A nanobody against a UPF0102 protein from Hyphomicrobiales

A methionine lies exposed on a helix of the UPF0102 protein DES45_104417, from Hyphomicrobiales, with a run of leucines beside it and arginines around the edges. This patch is the site addressed here by a nanobody of 121 residues. The structures and all effects on binding come from computer prediction, and none has been measured.

The target sequence, which may be one domain of the protein: MRNALERRRATFLRGLGAERVALLFLLMKGYRPLARRYAAAGGEIDLIVMRGDTIAFVEVKARGLMDDALAAITPAKRRRFSRAARAWLSRHPWAATKTWRADAVFVAPRRWPRHLPAAFELEMS

The starting nanobody: QVQLQESGGGLEQPGGSLRLSCATSGVDFEDSIIGWYRQAPGKQRELVATFNFFGFAFYADFVEGRFTISRDNAKNTVYLQMNGLRPEDTAVYYCHALRFDLDALRVSDYWGQGTQVTVSS

Residues are numbered sequentially along each chain, without an antibody numbering scheme. In the starting model, the binder's CDR2 lies against the target's Arg9, Phe12, Leu13, Met28, Lys29 and Trp112, while Ile33 of CDR1 meets target Leu24, Leu27 and Met28. CDR3 spans the helical surface from target Leu16 to Leu27 and reaches a strand bearing Arg32, Pro33, Ala35 and Arg36. Every change is made in the binder, and each trial builds on, and is compared with, the best design so far.

Trial 1. F100Y adds a hydroxyl to a CDR3 ring that rests on the target's Leu24 and Leu27. Predicted affinity rises, and the change is carried forward. Tyr100 lies on the same leucines and shows no new hydrogen bond, so the contacts do not explain the gain. Possibly the hydroxyl suits a ring edge exposed to water while the face keeps its nonpolar packing.

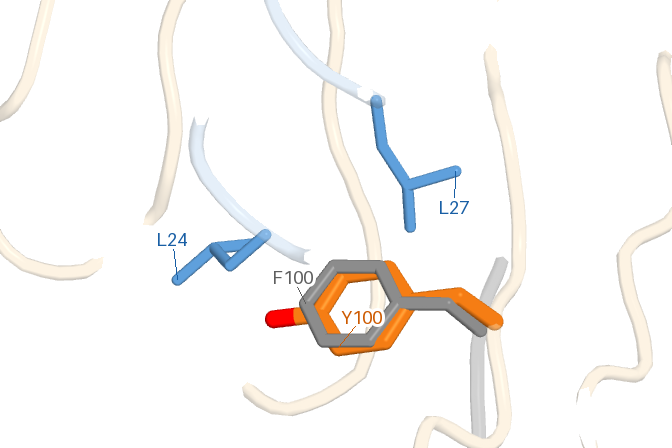
F100Y beside target Leu24 and Leu27, with the old side chain gray, the new one orange and target residues blue, as in the other close-ups. These views use one predicted model apiece and draw its polar contacts as dashes; a bond that most other predictions lack is treated as absent in the text.

Trial 2. N52A and F58N alter two CDR2 residues, of which Asn52 touches target Met28 and Phe58 leans on target Lys29. The calculation finds little difference, and neither is adopted here. Ala52 still reaches Met28. Asn58 contacts both Met28 and Lys29 and forms a hydrogen bond to the Met28 backbone, while binder Phe53 gains contact with target Phe12. The new interactions may simply offset the loss of the ring at position 58.

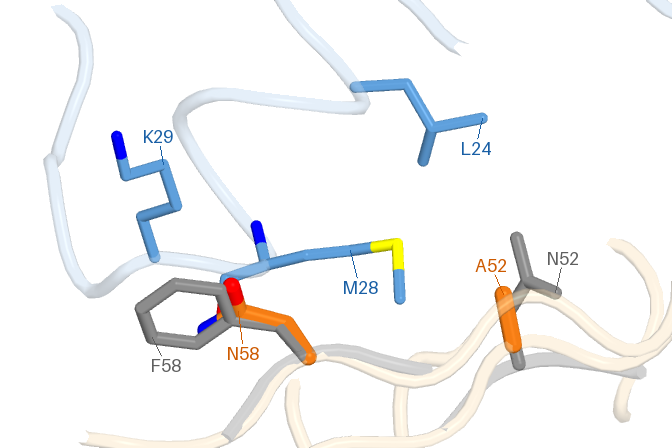
F58N and N52A with target Leu24, Met28 and Lys29.

Trial 3. Y100W, L102F and L105F enlarge three CDR3 side chains. Tyr100 covers target Leu24 and Leu27, Leu102 sits against Arg20, Leu23 and Leu24, and Leu105 meets Pro33, Ala35 and Arg36. The variant is far inferior by the score and is dropped. Trp100 loses Leu27 and Phe102 loses Leu24, although Phe105 extends to target Leu23, Leu34 and Leu47. The larger rings may keep the loop from seating on the helix, but this trial cannot apportion the cost among them.

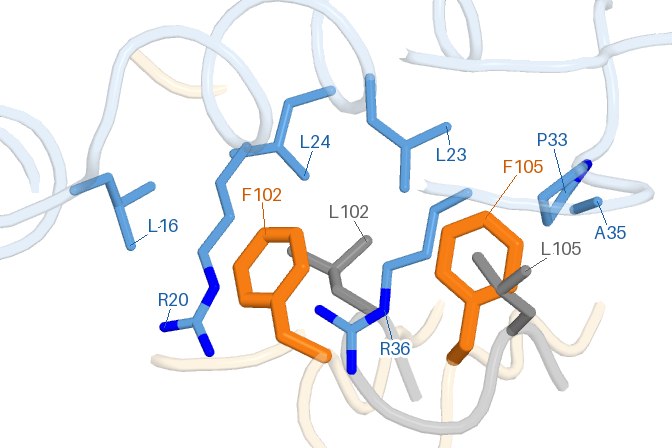
L102F and L105F with target Leu16, Arg20, Leu23, Leu24, Pro33, Ala35 and Arg36.

Trial 4. N52Q lengthens the side chain next to target Met28. With it, L98R replaces a leucine lying on target Leu27 and Arg32, and L102N replaces one on Arg20, Leu23 and Leu24. The result is expected to be a much weaker binder and is set aside. The model cannot place it reliably on the target, so no new contacts can be read. Plausible causes include the loss of nonpolar surface and a positive charge brought close to target Arg32.

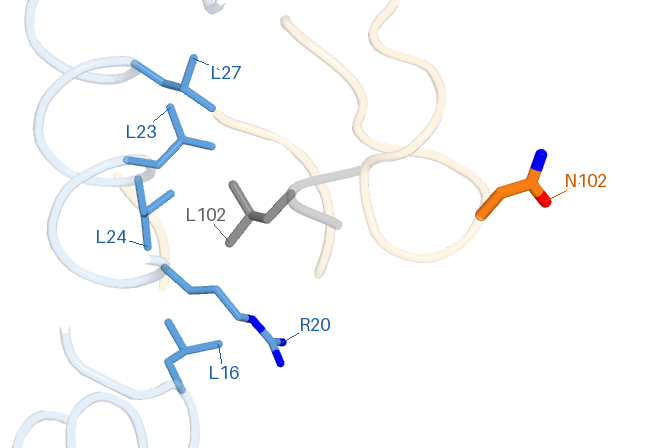
L102N overlaid on the earlier design's pose, with target Leu16, Arg20, Leu23, Leu24 and Leu27.

Trial 5. I34V shortens a CDR1 residue that has no lasting contact with the target. Predicted affinity holds level, and Ile34 stays. Val34 is equally uninvolved in the interface, which probably explains why losing a methyl group matters so little.

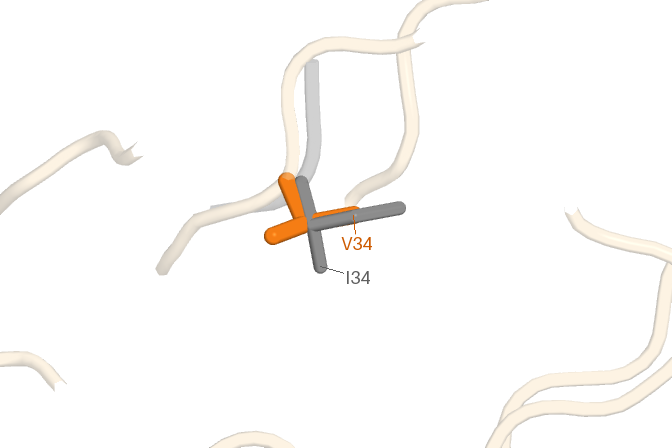
I34V, with no target residue near enough to be drawn.

Trial 6. A57T puts a branched, hydroxyl-bearing side chain at a CDR2 position that only grazes target Met28 and Trp112. The calculation is indifferent, and the best design so far stands. Thr57 brushes the same residues just as lightly, so the position appears to have room for it without offering a new partner.

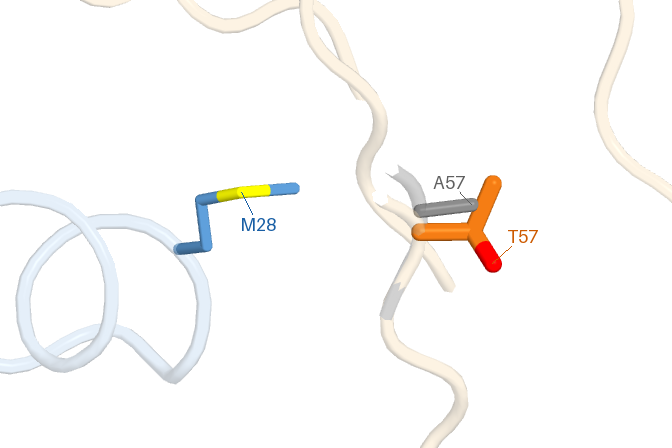
A57T beside target Met28.

Trial 7. D31K, F54L and F58N are made together. Asp31 in CDR1 stays clear of the target, whereas Phe54 lies on target Phe12 and Phe58 on target Lys29. The variant is a better predicted binder, and all three changes are carried forward. Lys31 makes no persistent contact. Leu54 fits against Arg9 and Phe12 and has a backbone hydrogen bond to Arg9, as Phe54 did in the starting model. Asn58 again bonds to the Met28 backbone, and binder Phe53 again meets Phe12. Smaller side chains may let CDR2 settle more snugly, though no single change can be credited.

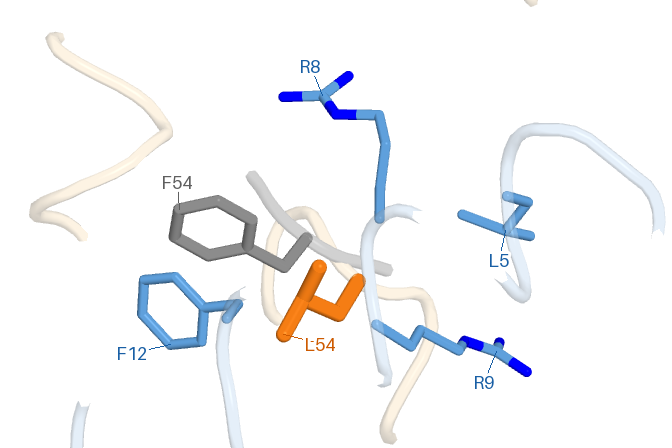
F54L with target Leu5, Arg8, Arg9 and Phe12.

Trial 8. F56L removes a CDR2 ring lodged among target Leu13, Met28 and Trp112, and L98I moves the branch point of the side chain on target Leu27 and Arg32. Predicted affinity falls sharply, and both are discarded. Leu56 has no stable hold on the target, and Ile98 only skims its partners, while binder Val107 picks up Arg32. Both replacements are hydrophobic, so the likely problem is size and shape, at one position or both.

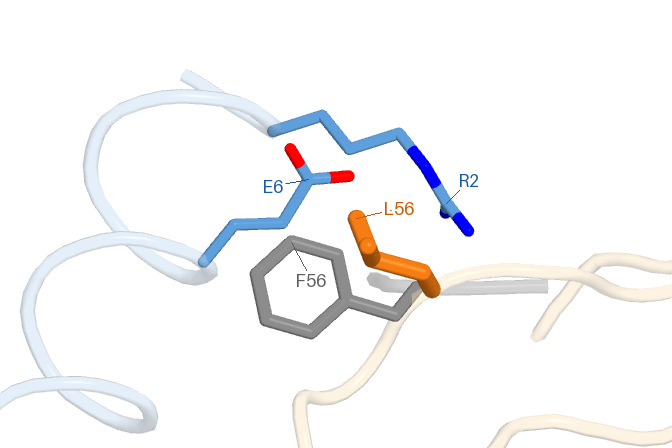
F56L with the old binder overlaid on the new pose, showing target Arg2 and Glu6.

Trial 9. F29Y adds a hydroxyl to a CDR1 ring that does not engage the target. The two designs are about equal by the score, so Phe29 remains. Tyr29 also stays out of the interface and presumably has little means of influencing it.

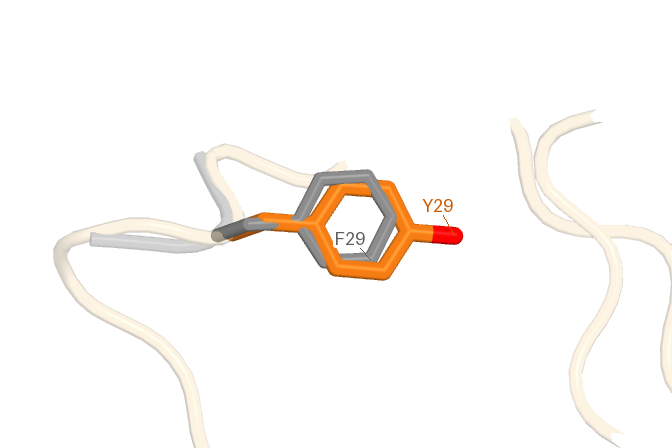
F29Y, with no target residue within drawing range.

Trial 10. L105F, now on its own, enlarges the CDR3 residue over target Pro33, Ala35 and Arg36. Predicted affinity is essentially unchanged, and the leucine is retained. Phe105 additionally reaches target Leu23, Leu34 and Leu47, and binder Asp103 gains a backbone hydrogen bond with Arg36. A wider footprint thus need not bring a gain. This tolerance also suggests that the loss in trial 3 comes from position 100, position 102 or the combined bulk.

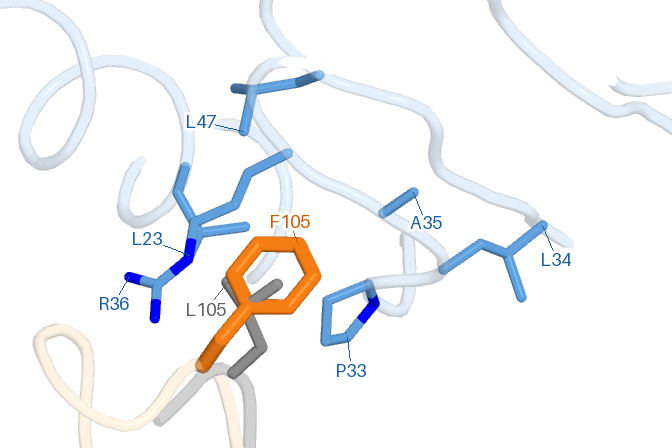
L105F with target Leu23, Pro33, Leu34, Ala35, Arg36 and Leu47.

Trial 11. A57I enlarges a residue at the fringe of target Met28, and L102E puts an acid in place of a leucine now lying on target Leu16, Arg20 and Leu23. The pair is strongly disfavored by the calculation and is not kept. Ile57 remains peripheral. Glu102 forms a salt bridge with Arg20 but gives up Leu16 and Leu23, and binder Asp103 loses its own bridge to that arginine. Binder Tyr100 shifts from Leu24 to Leu23, and Thr50 loses its packing against Met28. The glutamate is the likelier cause, since it seems to sacrifice nonpolar contact merely to take over an existing charge pair.

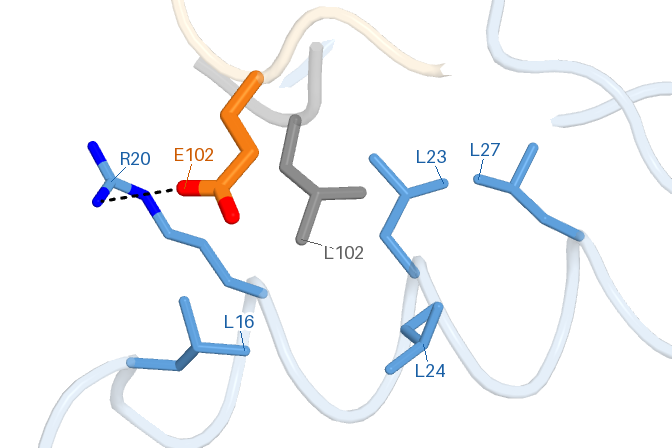
L102E with target Leu16, Arg20, Leu23, Leu24 and Leu27.

Trial 12. E30M and I33V alter CDR1, where Glu30 makes no regular target contact and Ile33 touches target Leu24, Leu27 and Met28. The variant is a comparable predicted binder, and neither change is taken up. Met30 finds no partner, and Val33 keeps only Met28. The reach of Ile33 to the leucines therefore seems dispensable, perhaps because CDR3 also covers them.

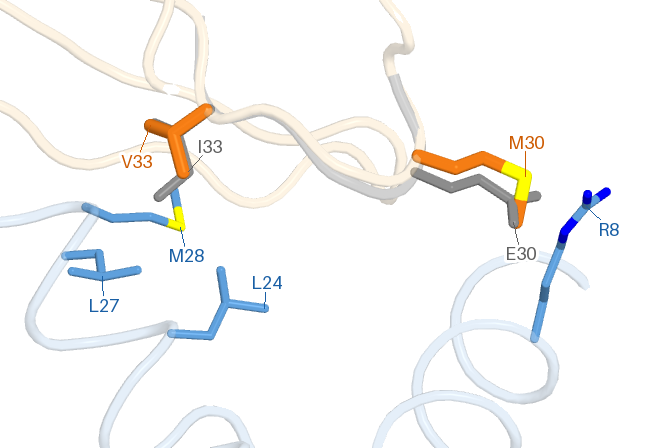
I33V and E30M with target Arg8, Leu24, Leu27 and Met28.

Trial 13. T50L replaces a CDR2 threonine that touches target Met28 and hydrogen-bonds to its backbone. L54I rebranches the leucine on target Arg9 and Phe12, whose backbone bonds to Arg9. The variant is markedly inferior by the score and is abandoned. Both new side chains keep their packing partners, but both hydrogen bonds disappear. Binder Phe53 gains target Leu13, Leu24 and Met28, while Phe56 loses Leu13 and Ile33 loses Leu24 and Leu27. CDR2 appears to rearrange without its polar anchors, and either change could be responsible.

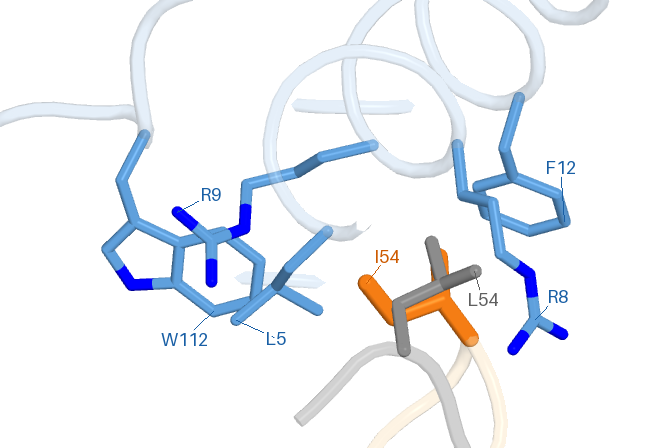
L54I with target Leu5, Arg8, Arg9, Phe12 and Trp112.

Trial 14. E30L, N58M and L98Q touch all three CDRs. Glu30 is outside the interface, Asn58 bonds to the target's Met28 backbone beside Lys29, and Leu98 rests on target Leu27 and Arg32. This is a far poorer predicted binder, and the best design so far is unaltered. No dependable bound arrangement emerges, so any explanation rests on chemistry alone. Methionine cannot reproduce the asparagine's hydrogen bond, although earlier designs dock without it. Glutamine puts a polar group against Leu27, and as in trials 4 and 8, a large loss accompanies the removal of Leu98.

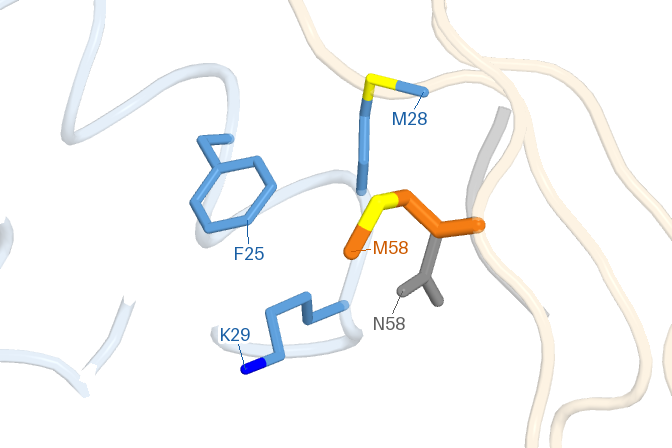
N58M overlaid on the earlier design's pose, with target Phe25, Met28 and Lys29.

Trial 15. I33L reshapes the side chain on target Leu24, Leu27 and Met28, and T50Y puts a large ring where threonine bonds to the Met28 backbone. Predicted affinity falls steeply, so neither is retained. Leu33 loses Leu24. Tyr50 still touches Met28 but hydrogen-bonds to target Arg32 instead, and binder Asn52 loses Met28. Since Val33 gives up Leu24 with little effect in trial 12, suspicion falls on position 50, where tyrosine, like leucine, fails to keep the backbone bond.

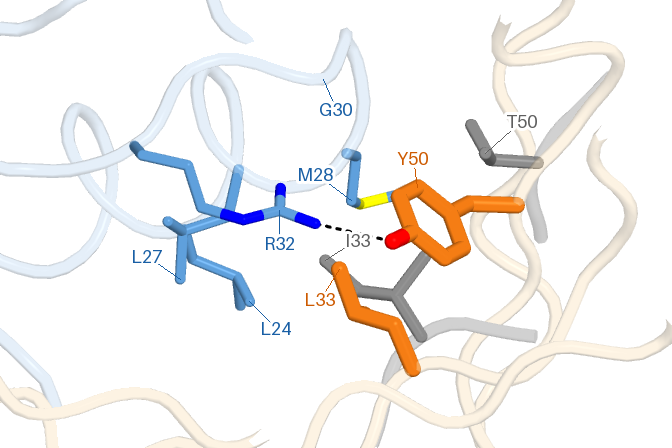
I33L and T50Y with target Leu24, Leu27, Met28, Gly30 and Arg32.

Trial 16. H96N changes a residue at the base of CDR3 that only just reaches target Arg32. The variant is neither favored nor disfavored by the calculation, and His96 stays. Asn96 is just as marginal a contact, which probably accounts for the tolerance. Binder Asp103 gains a backbone hydrogen bond with target Arg36, again without evident benefit.

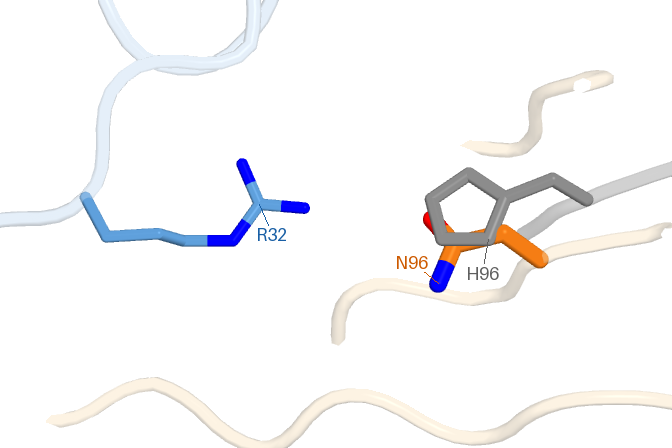
H96N beside target Arg32.

Trial 17. N52A trims the asparagine against target Met28, and A57T enlarges the alanine at that methionine's edge. The variant is expected to be a stronger binder, and both changes are kept. Ala52 retains Met28, and Thr57 lightly touches Met28 and Trp112. Elsewhere, binder Leu54 gains target Arg8, Phe56 gains Phe12, and Asp103 makes its backbone hydrogen bond with Arg36. CDR2 may be seating more fully. Each change appeared earlier in a neutral trial, so the benefit may depend on their pairing or on the changes adopted in trial 7.

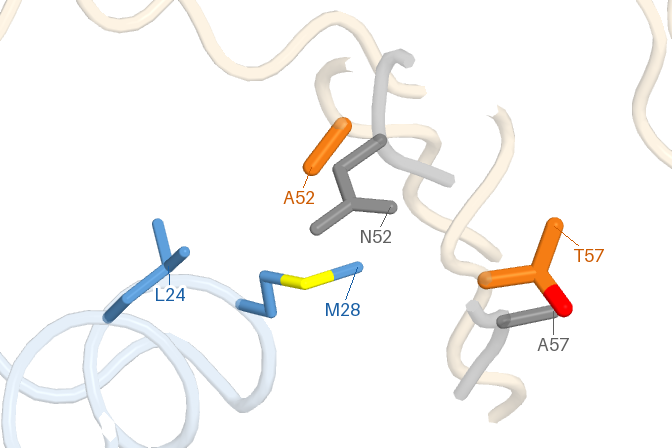
N52A and A57T with target Leu24 and Met28.

The design from trial 17 is the best overall. It carries D31K, N52A, F54L, A57T, F58N and F100Y, has a confidently modelled interface, and is a far better predicted binder than the starting nanobody.

The final sequence: QVQLQESGGGLEQPGGSLRLSCATSGVDFEKSIIGWYRQAPGKQRELVATFAFLGFTNYADFVEGRFTISRDNAKNTVYLQMNGLRPEDTAVYYCHALRYDLDALRVSDYWGQGTQVTVSS

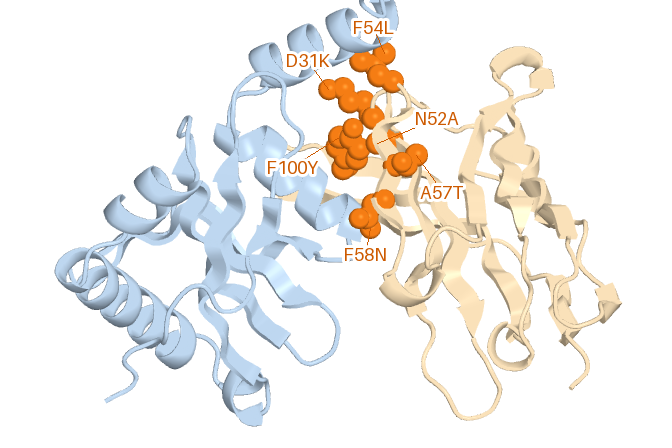
The whole final complex, with the target pale blue, the binder pale orange and the side chains that differ from the start as orange spheres.

What the predictions favor on this target is closely fitted nonpolar packing, held in place by polar contacts. Around target Met28, the favored binder has Thr50 and Asn58 hydrogen-bonded to the backbone, a small Ala52 accompanied by Thr57, and an aromatic Phe56 that also reaches Leu13 and Trp112. Binder Leu54 lies on target Arg8, Arg9 and Phe12, with a backbone bond to Arg9. Over the target's Leu23, Leu24 and Leu27, the calculation prefers Tyr100, the only gain traced to a single change, flanked by Leu98 and Leu102. Binder Asp103 and Asp109 pair with target Arg20 and Arg32, and Val107 covers Leu27 and Pro33, though none of these three is varied.

The predictions argue against polar, charged or differently shaped replacements for Leu98 and Leu102, bulky residues at position 50, isoleucine at 54, leucine at 56 and tryptophan at 100. Each warning comes from changes made in combination, so the individual costs remain uncertain. Binder positions 29, 30, 33, 34, 96 and 105 accept at least one substitution with little predicted effect. An extra contact or salt bridge does not by itself raise predicted affinity, and is best avoided when it displaces the packing on the leucines or the hold on the Met28 backbone.